Biochemist: The target is a CRM domain-containing protein from Gammaproteobacteria: MQLAEKQKPSEKQKKYLRSLAHGRDPVVLLGARSTGDSGLSAAAVAEMEVALKAHELVKVRARVGSRDERNAMFASLAERTGSTLVQRIGNVGVFYRPHRDKPRIILPAE

The starting antibody Fv, numbered sequentially along its heavy (HC) and light (LC) chains, is: VH: QVQLQESGPGLVKPSQTLSLTCSFSGFSFSTSVVIVGWIRQPSGKGLEWLAHIDTFDDKYYNPSLKSRLTISKDTSKNQVSLKITSVTAADTAVYFCAHSGGAIGGFDYWGQGTLVTVSS VL: DIQMTQSTSSLSASVGDRVTITCRASQSIMGALNWYQQKPGKAVKLLIYYADRLLSGVPSRFSGSGSGTDYTLTISSLQQEDFATYFCQQYNNRLRTFGQGTKLEIK

Folding the sequences together gives this model.
């Protein structure tokens, strides 16, 4: 029996998360000297893990020159942290990963 | 290693502009995601957040005071400044600057504070 | 605007006591709450961030809890050095709001 896959938030739930994200400070910066996968350093991933464990909903700003590089970094970050990219506006990405047992952000019903 | 120090005029007359400077070391806006904020405390009273500025030059102000406040930073000098216009006796307080880093989300390092008295 | 209320302005206790300080927000803040300690002549110290995360170097007798609008700081076995004023502070809306503080006096 396969373990249940991580469920992504619904579109209604993503809309709610985006409204909450407006009130969040950016806490992670990607880019300038990243040399890892998709330009994403191990240190940046580790910082993101701390932030996701603490806040569940994390705003990240990228400092890279191209949209394609930025989008690749955001995609890699979501994959490596098991988080969902719920918003992308310019150089800002918003990532969501609920606490497994007791999420602090209570999502609306689907 | 993170240190912040406030400087200000000590005494300001009513209706004038109060100018404060926070000089800091052990971090930089150019190398990290940080917030530097200003908090004040009137004698025998609680803490009141005034404003903060972040690495991205985003600025946030206490809504009850917003029309009188201006925050700015000078990244090369490791300084953050606050101006408060049209001061009154109610602005007499100890003024602190404080650092908030990355994933912490709270003000984890504070200056010792500087007293500003508004008196004729 | 989000208001923060600490209903107890001062509290007396003895060394060894378990002490609880409460903080209430005017609306849900989703755990976006910090606790600070202020002693006369000392820099303000952050103790707890995001409701229950203990800052490195803070003694394990300090803990935080709560959700929604109601939050608590607990000192499990009070020490003489814990005489101080304690403030809660919310950050759920990019703004910052402190409670008025609770002064802890040790007999």
């Amino acid at each position: 029996m396969q373990l249940a896959e991580k469920q992504k938030p619904s579109e209604k739930q993503k809309k709610y998360l985006r409204s909450l994200a407006h009130g969040r400070d950016p806490v992670v910066l990607l880019g300038a000297r990243s040399t890892g996968d998709s330009g994403l350093s191990a240190a940046a991933v580790a910082e993101m893990e701390v932030a996701l464990k603490a806040h569940e909903l994390v705003k990240v700003r990228a400092r890279v020159g191209s949209r394609d590089e930025r989008n690749a970094m955001f995609a890699s970050l979501a994959e490596r942290t098991g988080s969902t990219l719920v918003q992308r506006i310019g150089n800002v990405g918003v990532f969501y990963r609920p606490h497994r047992d007791k999420p602090r952000i209570i999502l609306p019903a689907e | 290693q993170v240190q912040l120090q406030e400087s200000g005029p000590g005494l300001v007359k009513p209706s004038q502009t109060l100018s404060l400077t926070c000089s800091f070391s052990g971090f930089s806006f150019s190398t990290s995601v940080v917030i530097v904020g200003w908090i004040r405390q009137p004698s025998g009273k609680g803490l009141e957040w005034l404003a903060h500025i972040d690495t991205f030059d985003d600025k946030y102000y206490n809504p009850s005071l917003k029309s009188r406040l201006t925050i700015s930073k000078d990244t090369s000098k490791n300084q953050v400044s606050l101006k408060i216009t049209s001061v009154t006796a109610a602005d007499t307080a100890v003024y602190f600057c404080a650092h908030s880093g990355g994933a912490i989300g709270g003000f984890d390092y504070w200056g010792q504070g500087t007293l500003v008295t508004v008196s004729s | 605007d989000i208001q923060m209320t600490q209903s107890t302005s001062s509290l007396s206790a003895s060394v060894g006591d378990r002490v609880t300080i409460t903080c209430r927000a005017s609306q849900s803040i989703m755990g976006a709450l910090n606790w600070y300690q202020q002693k006369p002549g000392k820099a303000v110290k952050l103790l707890i961030y995001y409701a229950d995360r203990l800052l490195s170097g803070v003694p394990s007798r300090f803990s935080g809890s709560g959700s929604g609008t109601d939050y608590t700081l607990t000192i499990s076995s009070l020490q003489q050095e814990d005489f101080a004023t304690y403030f809660c502070q919310q950050y759920n809306n990019r703004l910052r709001t402190f409670g008025q503080g609770t002064k802890l006096e040790i007999k």

Structural biologist: All the structures and binding outcomes here are predicted, not measured.

Biochemist: What does the first step, HC S30G + LC Y50L, do?

Structural biologist: It scores below the start, which remains the parent. LC Y50 lies against target A54, H55 and R104 and hydrogen-bonds to the H55 backbone, while HC S30 only grazes target R63. Losing the ring and hydroxyl is the likelier cost, though the variant has no reliable pose.

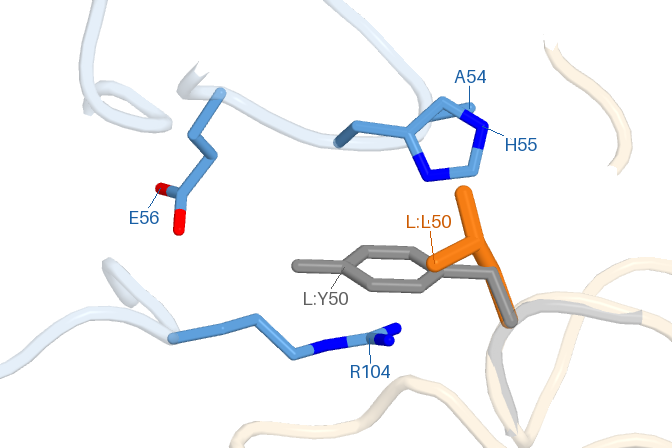
LC Y50L on the parent's pose near target A54, H55 and R104, with the old side chain gray, the new orange and the target blue. In every panel, a dashed line is a polar contact in that particular model; the text follows the consensus of the predictions, so the two can differ.

Biochemist: And HC D54S + HC A103V?

Structural biologist: Predicted binding is reduced. HC A103 sits against target V50 and A51, its backbone bonded to H55; HC D54 hardly reaches target P26. The variant cannot be placed confidently, and neither substitution can be singled out.

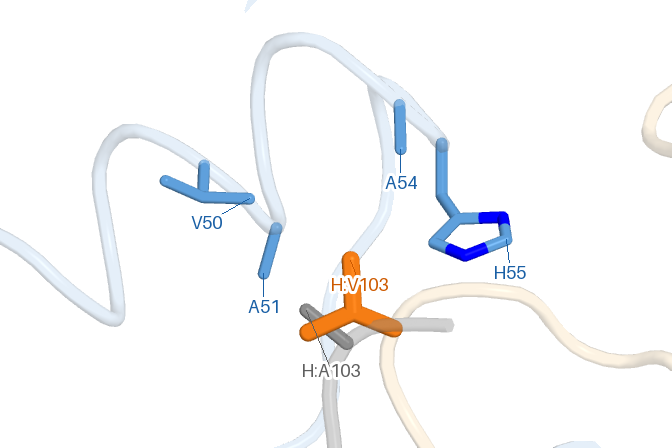
HC A103V beside target V50, A51 and H55.

Biochemist: What about HC D58W + LC Y50T?

Structural biologist: It ranks lower, with an uncertain pose. Tryptophan cannot keep HC D58's salt bridge to target R61, and threonine is probably too short to cover target A54, H55 and R104 as LC Y50 does.

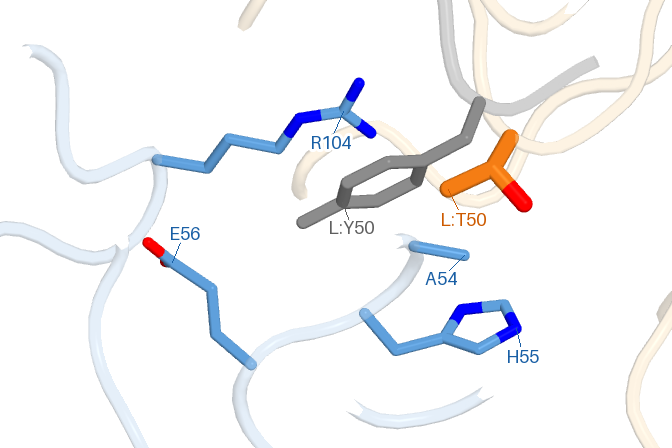
LC Y50T with target A54, H55 and R104.

Biochemist: How does HC S32L + HC A103V fare?

Structural biologist: It scores above the parent and replaces it. HC V103 keeps alanine's contacts, and HC 32 has no stable contact before or after. LC R53 gains a hydrogen bond to the target A54 backbone, but the contacts don't clearly explain the improvement. Valine evidently can fit at HC 103.

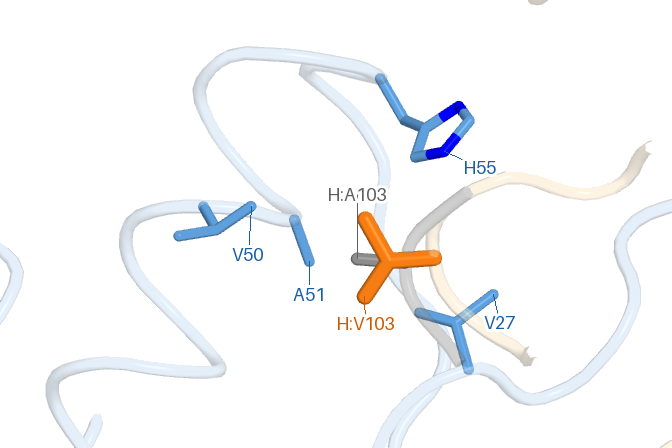
HC A103V among target V27, V50, A51 and H55.

Biochemist: Then LC G31I + LC R53Q?

Structural biologist: Predicted binding is improved, and both carry forward. LC I31 rests against target R104, which glycine only brushed. LC Q53 gives up hydrogen bonds to the target K53 and A54 backbones but removes a positive charge near R104. Elsewhere, HC V103 reaches target V27. Added packing or less repulsion could be responsible.

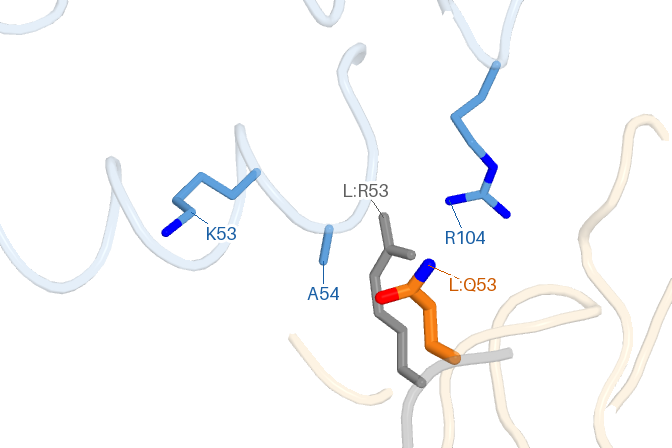
LC R53Q near target K53, A54 and R104.

Biochemist: What happens with HC V103G + LC N92S?

Structural biologist: It ranks far lower, with no dependable pose. Glycine removes the side chain that meets target V27, V50 and A51, and may loosen the loop. That seems costlier than changing LC N92, which only skims target G23 and R24.

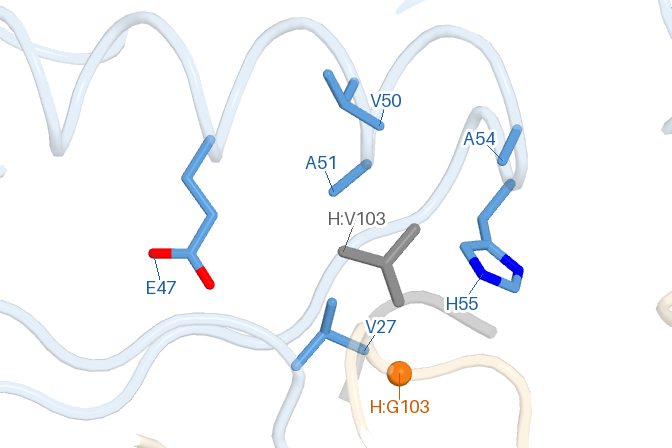
HC V103G on the parent's pose, with target V27, V50 and A51.

Biochemist: And HC V103L + LC R94Y?

Structural biologist: This is a much poorer predicted binder, and its placement is unresolved. Leucine may overfill the patch that accepts alanine and valine. Tyrosine may also disrupt LC R94's hydrogen bonds to the backbone of target H22 and G23.

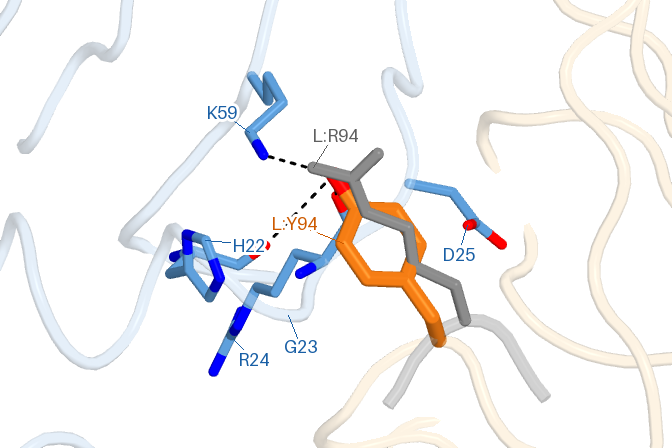
LC R94Y beside target H22, G23 and K59.

Biochemist: How about HC G102F + LC D52Y + LC N92V?

Structural biologist: It is computed to be strongly unfavorable. LC D52's salt bridge to target R104 is sacrificed, and phenylalanine may not fit where HC G102 passes target V27. LC N92 has little contact to lose. Without a trustworthy pose, the cause stays open.

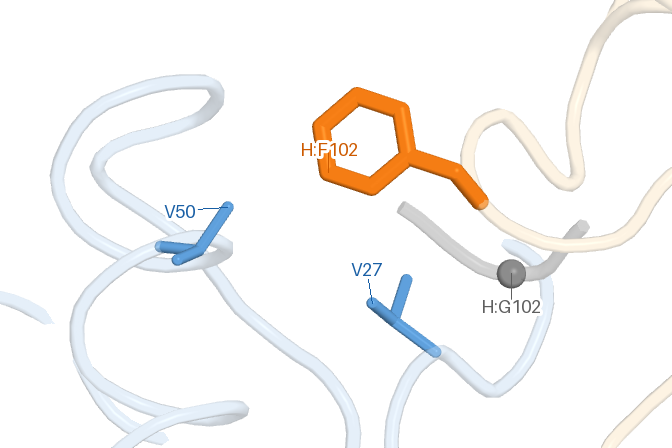
HC G102F on the parent's pose, near target V27 and V50.

Biochemist: What of LC Y49H + LC D52N + LC N93D?

Structural biologist: It scores far below the parent. LC N52 holds target R104 by a hydrogen bond instead of a salt bridge, suggesting that the charge matters. However, LC H49 also loses a faint contact with target A54, and LC D93 adds a charge while still just grazing target G23.

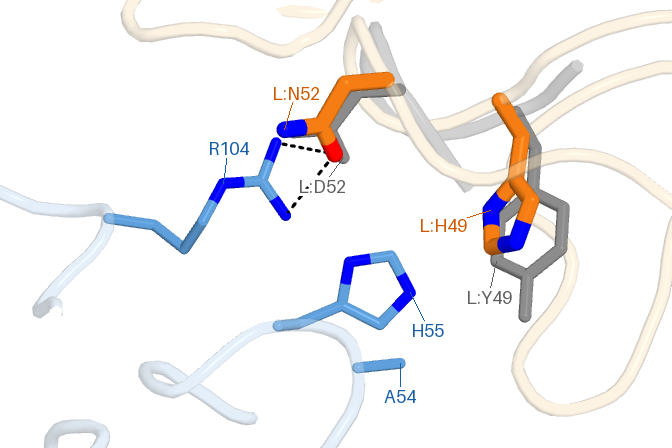
LC D52N + LC Y49H with target A54, H55 and R104.

Biochemist: And HC S30Y + HC T55Y + HC F56D?

Structural biologist: Predicted binding is sharply reduced, and no clear pose emerges. HC F56 covers target P26, L29 and R61. Aspartate might seem to suit R61, but it cannot replace that nonpolar surface. The two tyrosines also add bulk at lightly contacting positions near target R63.

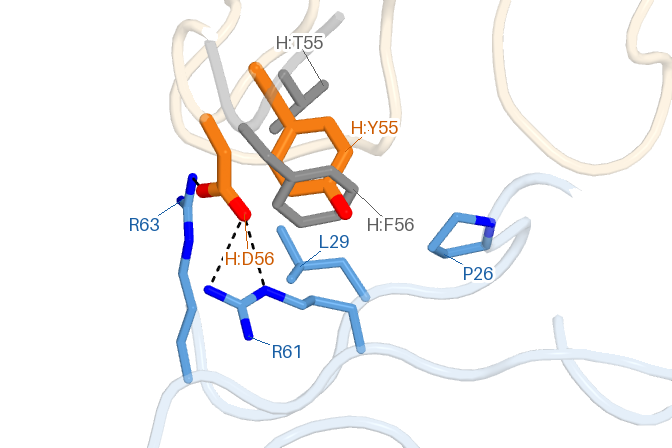
HC F56D + HC T55Y near target P26, L29, R61 and R63.

Biochemist: Where does LC N92D + LC R96K rank?

Structural biologist: Far lower, without a reliable pose. LC R96 forms a salt bridge with target D25; lysine keeps the charge but lacks arginine's reach and forked hydrogen-bonding group. Alternatively, the new acid at LC 92, near target G23 and R24, may be unwelcome.

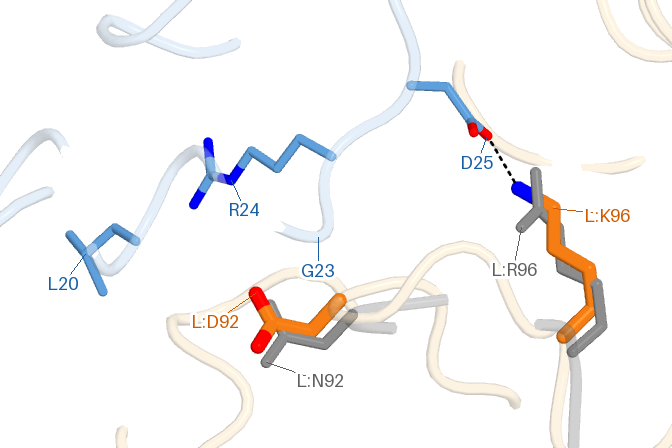
LC N92D + LC R96K beside target G23, R24 and D25.

Biochemist: What does HC G101R + HC V103A + LC Q53R give?

Structural biologist: A better predicted binder, which becomes the parent. HC R101 forms a salt bridge with target E47, where glycine had no steady contact. The other two restore starting residues: HC A103 meets target E47, V50 and A51, and LC R53 bonds to the target K53 backbone. HC L32 now touches E47 too, while HC I104 and LC Y91 gain hydrogen bonds to target H55. The new charge pair plausibly contributes, but it isn't isolated.

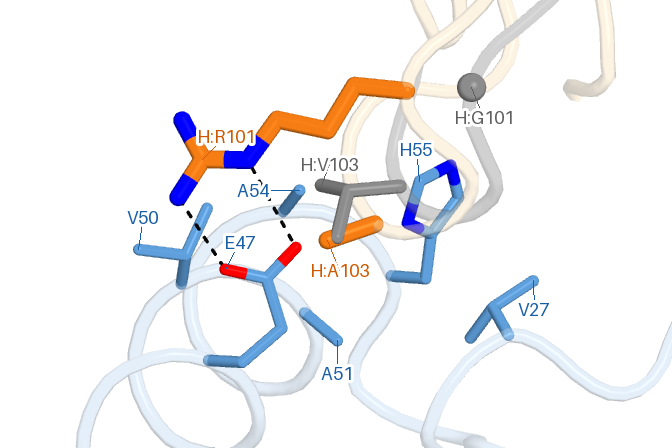
HC V103A + HC G101R with target E47, V50, A51 and H55.

Biochemist: Then LC R94G + LC R96Y?

Structural biologist: It is computed to be highly unfavorable, with no settled placement. Tyrosine cannot replace LC R96's salt bridge to target D25, and glycine may destabilize the loop where LC R94 bonds to the backbone of target G23 and R24.

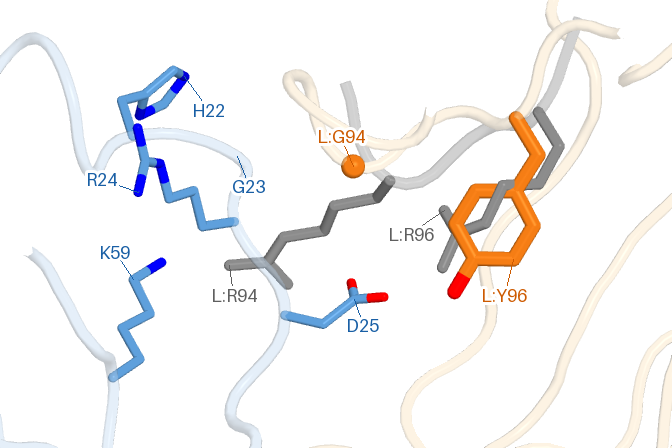
LC R94G + LC R96Y near target G23, R24 and D25.

Biochemist: And LC Y49T + LC R96S?

Structural biologist: It scores far below the parent and cannot be positioned reliably. Serine forfeits the salt bridge to target D25, and threonine probably falls short of target A54, which the framework residue LC Y49 now leans on.

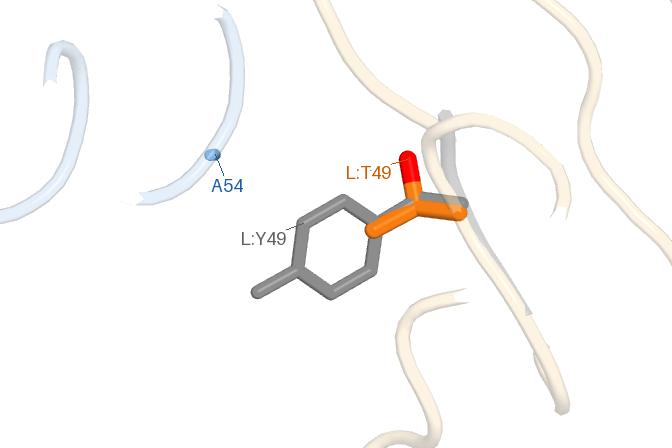
LC Y49T on the parent's pose, beside target A54.

Biochemist: How does HC V33Y + HC F56K compare?

Structural biologist: Predicted binding is greatly reduced, and the pose is uncertain. HC V33 and HC F56 together cover target P26 through L29. Tyrosine may crowd this hydrophobic stretch, while lysine replaces a ring with a positive charge near target R61.

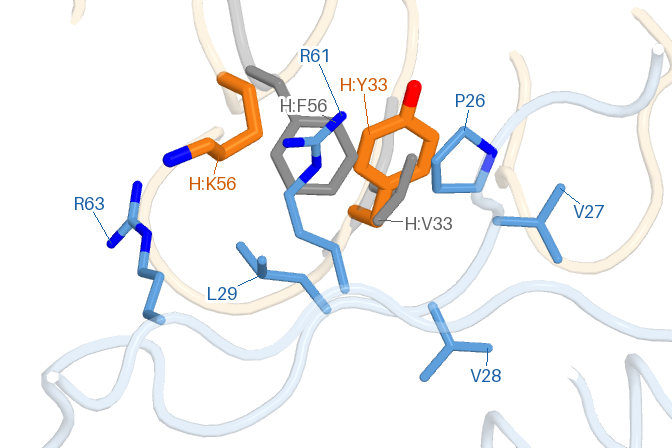
HC V33Y + HC F56K with target P26, V27, V28, L29 and R61.

Biochemist: What about HC V33T + LC N93F?

Structural biologist: It ranks lower. HC T33 gains hydrogen bonds to target E47 and the L29 backbone but loses valine's packing on V27 and V28, and HC R101's salt bridge to E47 disappears. LC F93, like asparagine, makes only glancing contact. The new polar bonds apparently don't repay the losses.

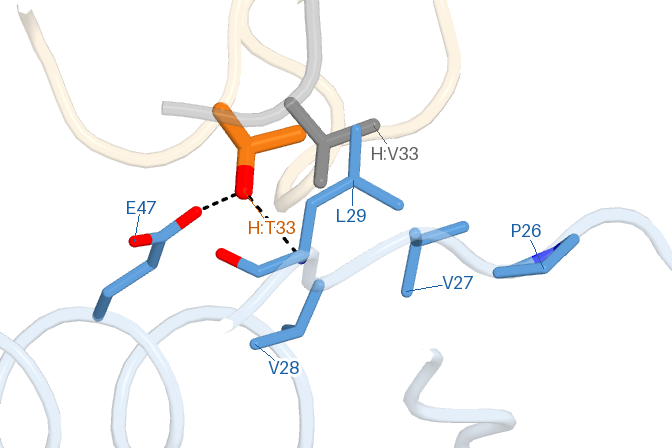
HC V33T among target V27, V28, L29 and E47.

Biochemist: And LC M30F + LC I31V + LC N92S?

Structural biologist: It ranks higher and is the new parent. The partners stay the same: LC F30 lies on target L20, LC V31 on target R104, and LC S92 skims target G23. A better hydrophobic fit is possible, but the contacts don't explain the gain.

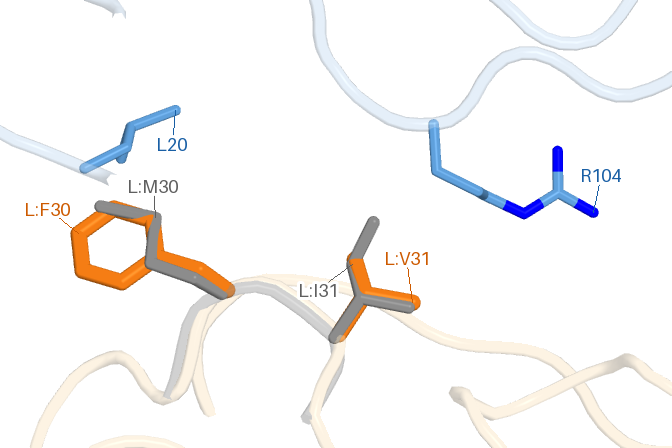
LC M30F + LC I31V beside target L20 and R104.

Biochemist: What comes of HC I104S + LC R53K?

Structural biologist: A far poorer predicted binder. HC S104 loses the backbone hydrogen bond to target H55, and HC R101 and HC A103 come off target V50, so isoleucine may support the loop's shape. LC K53 also lacks arginine's bonds to the target A54 and K102 backbones and its close contact with H99.

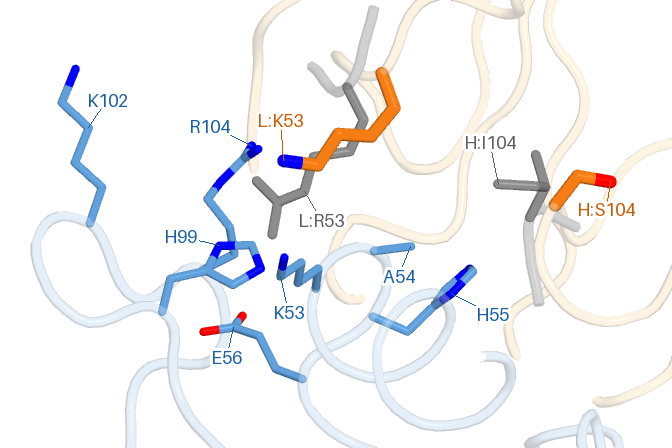
LC R53K + HC I104S near target A54, H55, H99 and K102.

Biochemist: Which design is best overall?

Structural biologist: The one carrying HC S32L + HC G101R + LC M30F + LC G31V + LC N92S relative to the start. It ranks far higher than the start, with a confidently predicted interface: VH: QVQLQESGPGLVKPSQTLSLTCSFSGFSFSTLVVIVGWIRQPSGKGLEWLAHIDTFDDKYYNPSLKSRLTISKDTSKNQVSLKITSVTAADTAVYFCAHSRGAIGGFDYWGQGTLVTVSS VL: DIQMTQSTSSLSASVGDRVTITCRASQSIFVALNWYQQKPGKAVKLLIYYADRLLSGVPSRFSGSGSGTDYTLTISSLQQEDFATYFCQQYSNRLRTFGQGTKLEIK

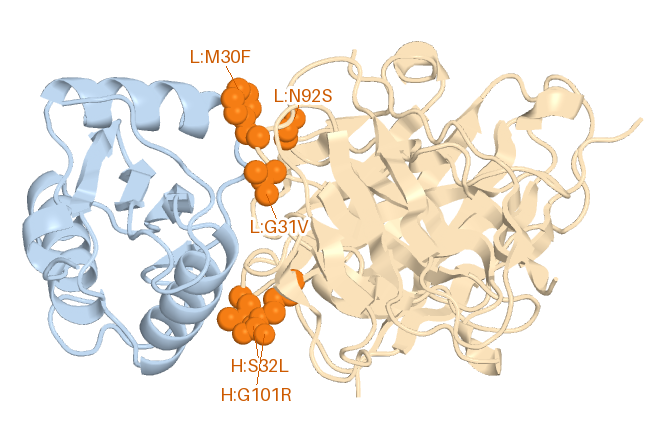
The final complex, with the target pale blue, the binder pale orange and side chains that differ from the start as orange spheres.

Biochemist: So what does this target want from a binder?

Structural biologist: The predictions favor nonpolar packing flanked by matched charges. HC V33 and HC F56 cover target P26 through L29, alanine or valine at HC 103 fits target V50 and A51, and LC Y50 spans target A54, H55 and R104. Hydrophobic residues at LC 30 and LC 31 meet target L20 and R104. Aspartates at HC 58 and LC 52 pair with target R61 and R104, and arginines at HC 101 and LC 96 with target E47 and D25. LC R94 and the backbone of HC I104 add hydrogen bonds.

The predictions disfavor breaking those salt bridges, replacing the rings at HC 56 or LC 50, glycine or leucine at HC 103, and polar or bulky residues at HC 33. Because every step combines substitutions, each single-position preference remains an inference.